# Side-chain swaps in a minibinder against a Mesorhizobium YegJ family protein

A tryptophan on one of the target's strands lay at the heart of this site, with basic residues, a glutamate-rich loop and a hydrophobic helical patch completing the surface. The target was a YegJ family protein from Mesorhizobium, and its partner a helical minibinder of 67 residues.

Target sequence: MTAATAQALARLDEFLALSEAPPPGTDRFKLKVKVRDGNVTEHFWVIPFRRTETGFVGILANEPEEVHNVVLGQNIEFTRDDVSDWGYTRDGRQVGSFTVCVMFKRISKEEADTMRDKYGFDC

Starting binder: NYADLAKLARQAKDADTYDDKIALYEDILDRLEKGEIPGVKDKDFVENFAVVVVDKLLYALDKRRRQ

Folding the sequences together gives this model.
Amino acid sequence: MTAATAQALARLDEFLALSEAPPPGTDRFKLKVKVRDGNVTEHFWVIPFRRTETGFVGILANEPEEVHNVVLGQNIEFTRDDVSDWGYTRDGRQVGSFTVCVMFKRISKEEADTMRDKYGFDC
Amino acid sequence: NYADLAKLARQAKDADTYDDKIALYEDILDRLEKGEIPGVKDKDFVENFAVVVVDKLLYALDKRRRQ
């Protein structure tokens, strides 16, 4: 996960620029965001999102499993320092989502091939 | 309105085994594809949420393999 987050952050400015001026055939721009509740940190996909004067605001798209201070569908405010991944769809295929791509190495080849094919992953 | 979707996701979260979690996440994805979740009409939100469920499904597949 740390290496995948590093890949995402290295290209975060490129991603943000695309999200603000989307080329034809791109959609579903999303950020993976850390949310803290006391000593617990949980990661959430946030989609859609927009830039604000001090950071970002967006819609939390996961049901919380460990934190209790947010809910599915909530508008949350966050900053660049809270981001752990990003992703978008180009012509039906996933771009980014480096933390998801790590998971293909942890499951069986048959399962990974099926998931890549069905959900449009190239990693 | 996300209440019905949140309920389905909570059922999958709370399932006792990874086999059950996987089946429930696959069912959510099937329902999203078919437009069969009550109270969820926004196609863009549906498609955005499907990406999230795929993430959860992959995590569950990984955990099942490791037990």

All structures and effects on binding were computed, and none was checked by experiment. Each variant was built on the best design so far, called the template, and compared with it.

## 1. E47→D

With E47→D in helix 3, the binder was predicted to bind about as well as before. The shorter acid kept the salt bridge to target R28, so either length apparently served. The template stayed unchanged.

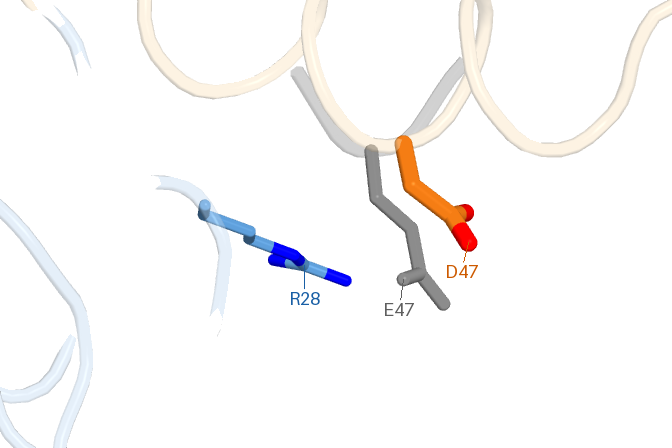
E47→D beside target R28, with the old side chain gray, the new one orange and the target blue. These views use one predicted model apiece and draw its polar contacts as dashes; the text counts only contacts that most of the models share.

## 2. Y2→Q and A9→Y

According to the model, Y2→Q with A9→Y left binding essentially unaffected. Binder loop residue 2 lost its contact with target G73. In helix 1, alanine had rested against target E63, whereas tyrosine only grazed E63 and E65. Neither swap was kept.

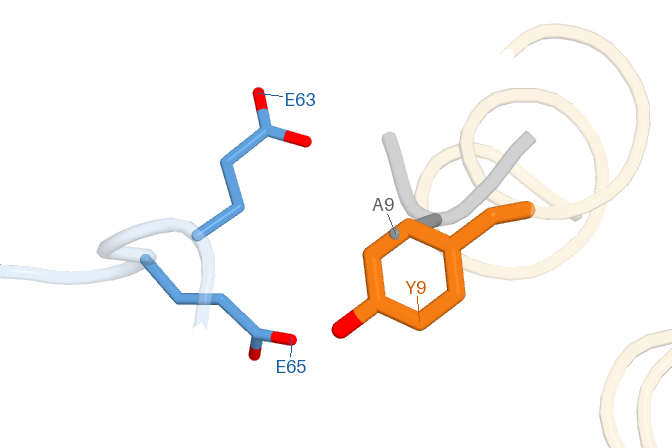
A9→Y with target E63 and E65.

## 3. P38→D and V52→I

Introducing P38→D and V52→I decreased predicted affinity. Binder loop position 38 had no lasting target contact in either form, while isoleucine in helix 3 met target W45, A61 and N62 just as valine had. Crowding there or an altered loop could have been responsible, and both swaps were dropped.

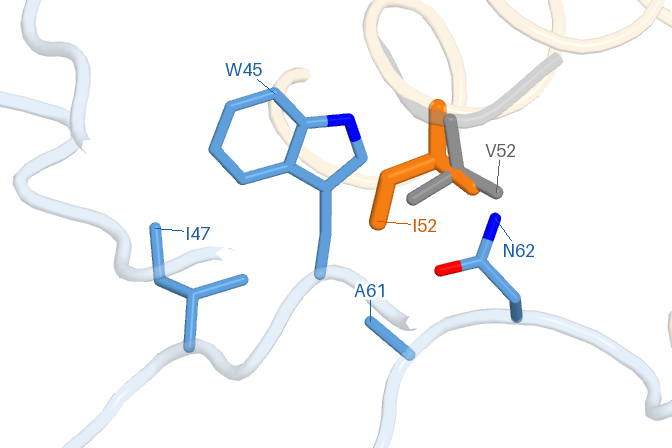
V52→I among target W45, I47, A61 and N62.

## 4. N48→D

Relative to the template, N48→D raised predicted affinity greatly. This helix 3 residue still lay against target I47, but now formed a salt bridge to target R28, while binder E47 lost its own. Aspartate adds charge with little change in shape, which probably suited the neighborhood of target R28 and K30. This variant became the template.

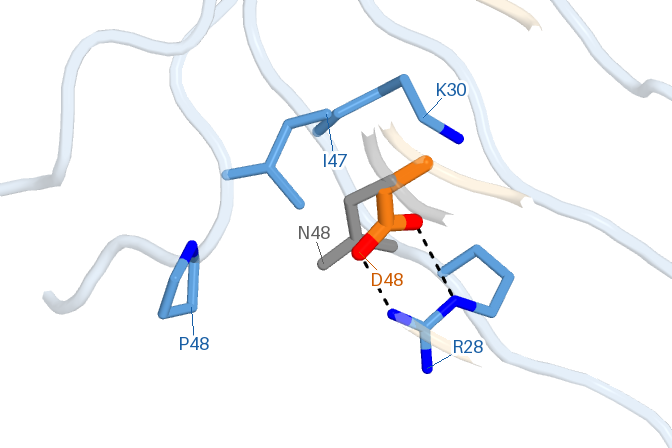
N48→D with target R28, K30, I47 and P48.

## 5. K13→Y

K13→Y deserved a look because it improved modeled binding. Both side chains leaned on target E65 from helix 1, and binder R10 gained a hydrogen bond to the backbone of target P64. The ring may have offered the loop a broader, firmer surface than lysine did. Y13 joined D48 in the template.

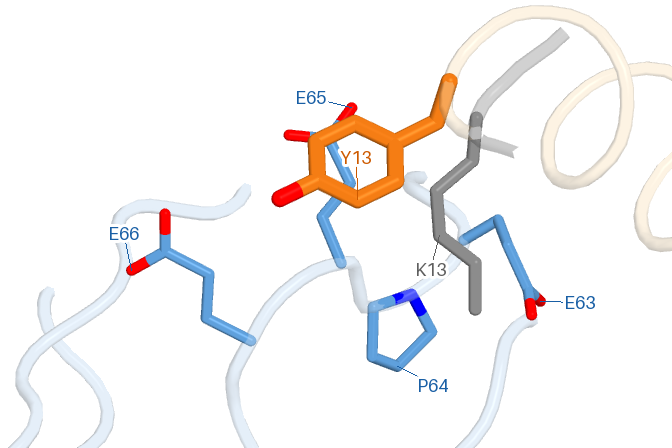
K13→Y beside target loop residues E63 to E66.

## 6. D48→E and L58→Y

Applied together, D48→E and L58→Y yielded a far looser predicted binder. Glutamate bridged to both target R28 and K30. Farther along helix 3, leucine had nestled among target M103, F104 and M115, but tyrosine met T114 instead, and the binder shifted. Losing that hydrophobic seat seemed the likelier cause, although neither swap was tested alone. The template was retained.

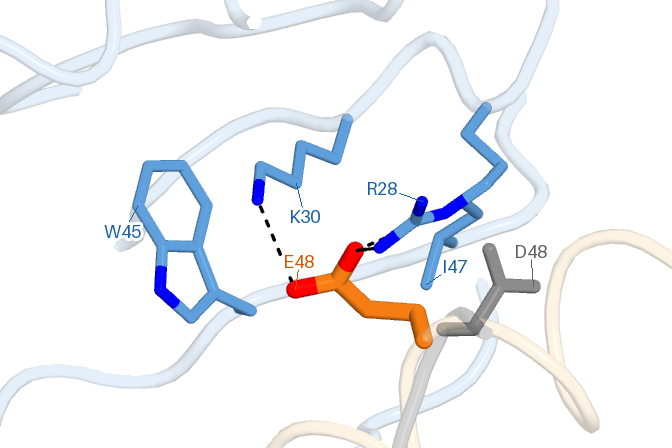
D48→E with target R28, K30, W45 and I47.

## 7. L29→F

As for L29→F, the binder ended up binding worse in the model. Both residues touched target Y119 from helix 2, so the contacts did not explain the loss. Leucine stayed.

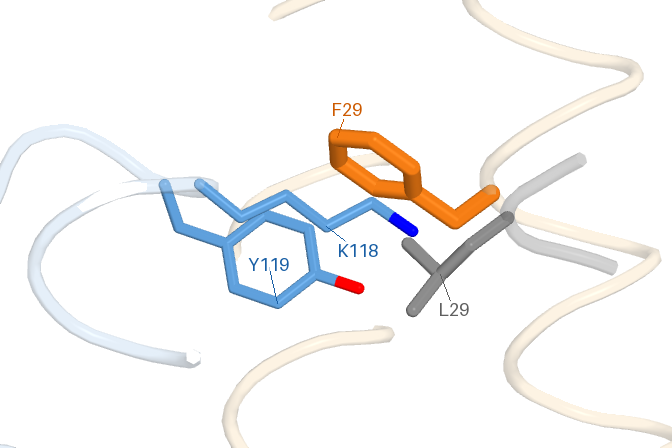
L29→F near target K118 and Y119.

## 8. R10→N

The model indicated that R10→N sharply decreased binding. From helix 1, arginine had made a salt bridge to target E63 and a hydrogen bond to the P64 backbone. Asparagine still hydrogen-bonded to E63, but presumably lacked the charge and reach to hold the loop as well. R10 was retained.

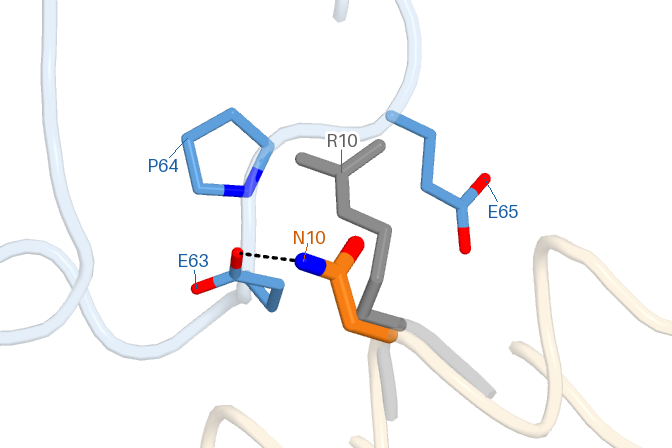
R10→N with target E63, P64 and E65.

## 9. A9→K

Putting A9→K into the binder greatly decreased its expected affinity. Where alanine had simply touched target E63, lysine bonded to that residue's backbone and formed a salt bridge with E65. However, binder Y2, E47 and F49 lost their packing against target L72, R28 and A61, respectively. Accommodating the lysine may have cost more than its bonds returned, and alanine stayed.

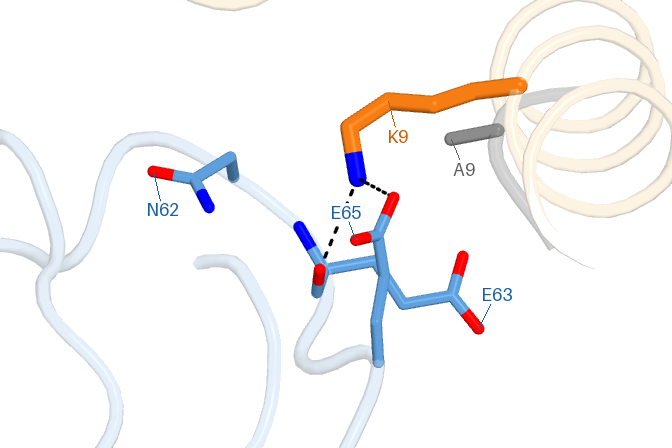
A9→K with target N62, E63 and E65.

## 10. E47→D

Against the template now carrying Y13 and D48, E47→D kept predicted affinity at baseline. Glutamate had touched target R28 and hydrogen-bonded to T89, but sat near the like charge of target D27. Aspartate only brushed R28, so lost contact and relieved repulsion may have canceled. The swap was not adopted.

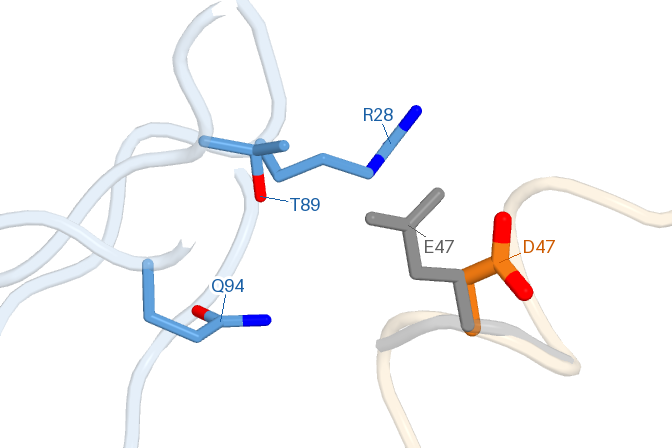
E47→D with target R28, T89 and Q94.

## 11. A6→E and Y13→K

The pair A6→E and Y13→K deserved a look because it severely impaired modeled binding. In helix 1, A6 had skimmed target E63 and L72, whereas glutamate found no stable partner. K13 touched target E63 and E65, but binder R10 lost its backbone bond to target P64. Reversing the earlier tyrosine swap probably contributed, and another acid near this acidic loop may have added to the loss. Both were discarded.

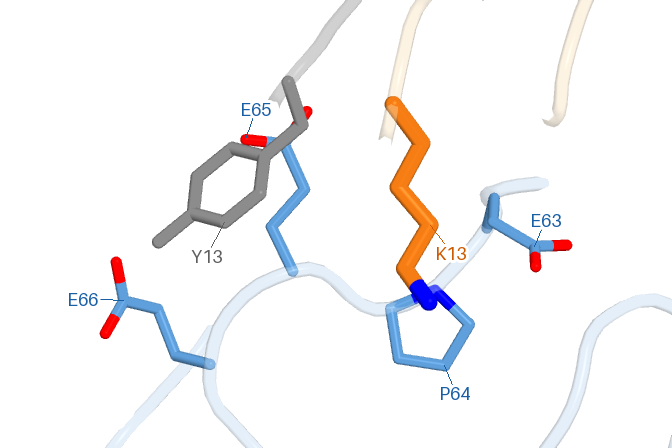
Y13→K alongside target E63, P64, E65 and E66.

## 12. V52→E

V52→E, applied to the template, gave a much looser binder by prediction. Valine had fitted against target W45, A61 and N62. Glutamate gained a hydrogen bond to N62 but lost A61, as did binder F49. Partly burying a charge beside the tryptophan was a plausible penalty, and valine stayed.

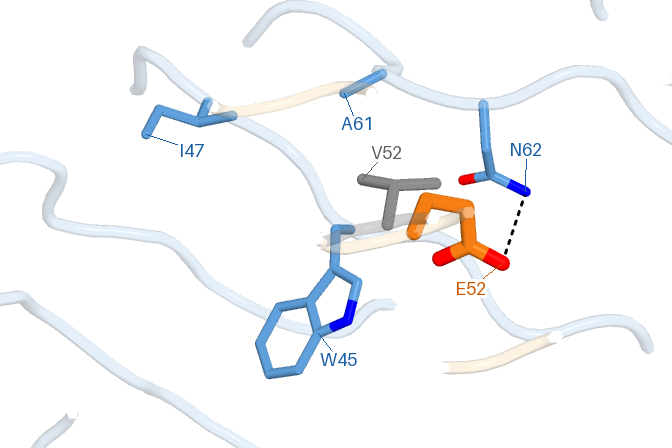
V52→E among target W45, I47, A61 and N62.

## 13. E47→Y

With E47→Y, the binder came out worse in predicted binding. Tyrosine lay against target R28 and T89, trading glutamate's hydrogen bond to T89 for one to target Q94. Since aspartate had been tolerated, the loss of negative charge or the ring's bulk may have mattered. The template kept E47.

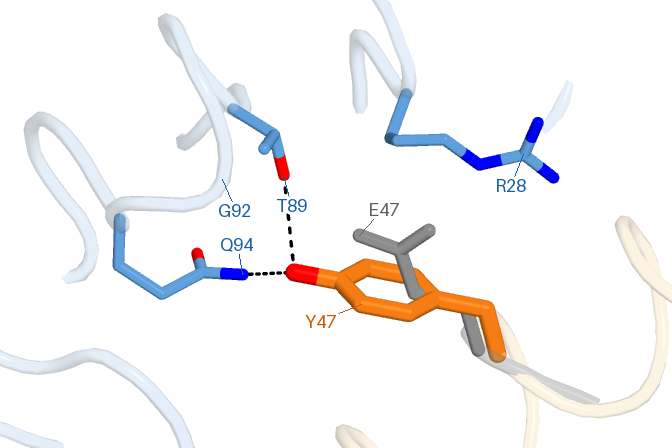
E47→Y with target R28, T89, G92 and Q94.

## 14. Y13→R and L57→N

In the model, Y13→R with L57→N left binding about the same. Arginine kept the contact with target E65, added a salt bridge to E63 and took over the P64 backbone bond from binder R10. In helix 3, asparagine retained little of leucine's contact with target M115, and binder D44 and D48 lost their bridges to target R28. Gains and losses may have balanced, and the template stood.

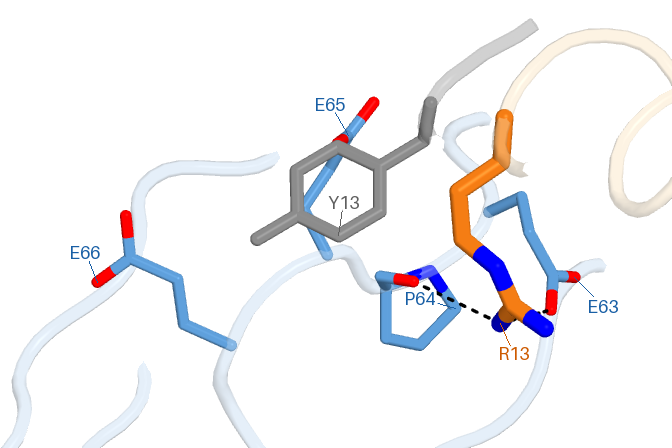
Y13→R beside target residues E63 to E66.

## 15. D48→H and L58→F

Introducing D48→H and L58→F decreased predicted affinity drastically. The binder could not be placed reliably, leaving no new contacts to interpret. Histidine removed the acid facing target R28, and phenylalanine may have been too large for leucine's place among target M103, F104 and M115. Either could have been responsible, and neither was kept.

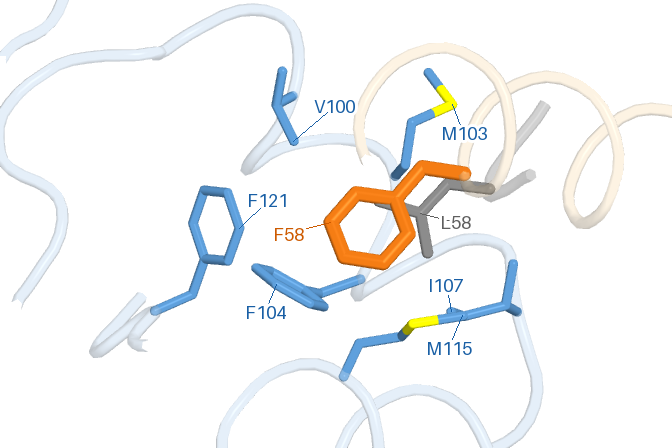
L58→F with target V100, M103, F104, I107, M115 and F121.

## 16. F45→T and A50→K

Compared with the template, F45→T and A50→K in helix 3 raised predicted affinity. Position 45 made no persistent target contact before or after. Lysine reached target Y119, which alanine had not, and binder V54 gained contact with target F121. The extra packing may have helped, but the two swaps could not be credited separately. Both were carried forward.

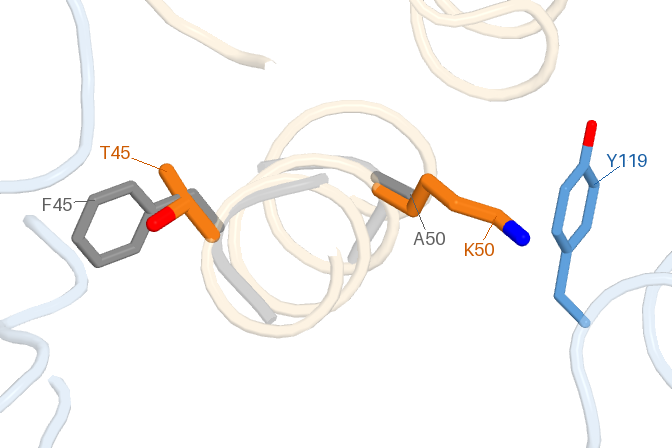
A50→K and F45→T, shown with target Y119.

## What this target wants from a binder

The best design combined K13→Y, F45→T, N48→D and A50→K, and was predicted to bind far better than the start.

Final binder: NYADLAKLARQAYDADTYDDKIALYEDILDRLEKGEIPGVKDKDTVEDFKVVVVDKLLYALDKRRRQ

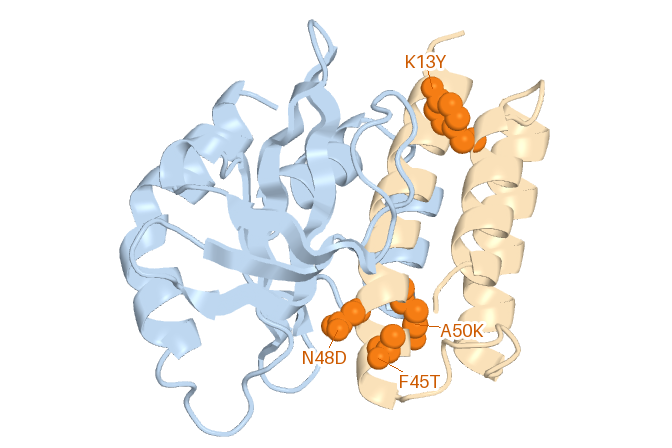
The final complex, with the target pale blue, the binder pale orange and side chains that differ from the start as orange spheres.

Helix 3 carried most of the confidently modeled interface. Near target R28, the predictions favored acids, above all aspartate at binder position 48, with either acid acceptable at 47. In the final model binder D44 held the salt bridge while D48 lay against target I47, suggesting that local charge mattered more than a particular pairing.

At target W45, the predictions favored a small hydrophobic residue, binder V52, alongside D55, which bonded to target W45 and K32. Binder V54, L57, L58 and L61 covered the hydrophobic patch, L29 and K50 met target Y119, and D62 and R64 paired with target R106 and E111. Several of these were never varied. Along the acidic loop, the preferred binder residues were a small A9, a long cationic R10 and tyrosine over lysine at 13.

The predictions argued against an acid at binder position 52, lysine at 9, a short neutral residue at 10, and aromatic rings at 29 or 47. Rings at 58 also looked unfavorable, though they were only tried together with swaps at 48.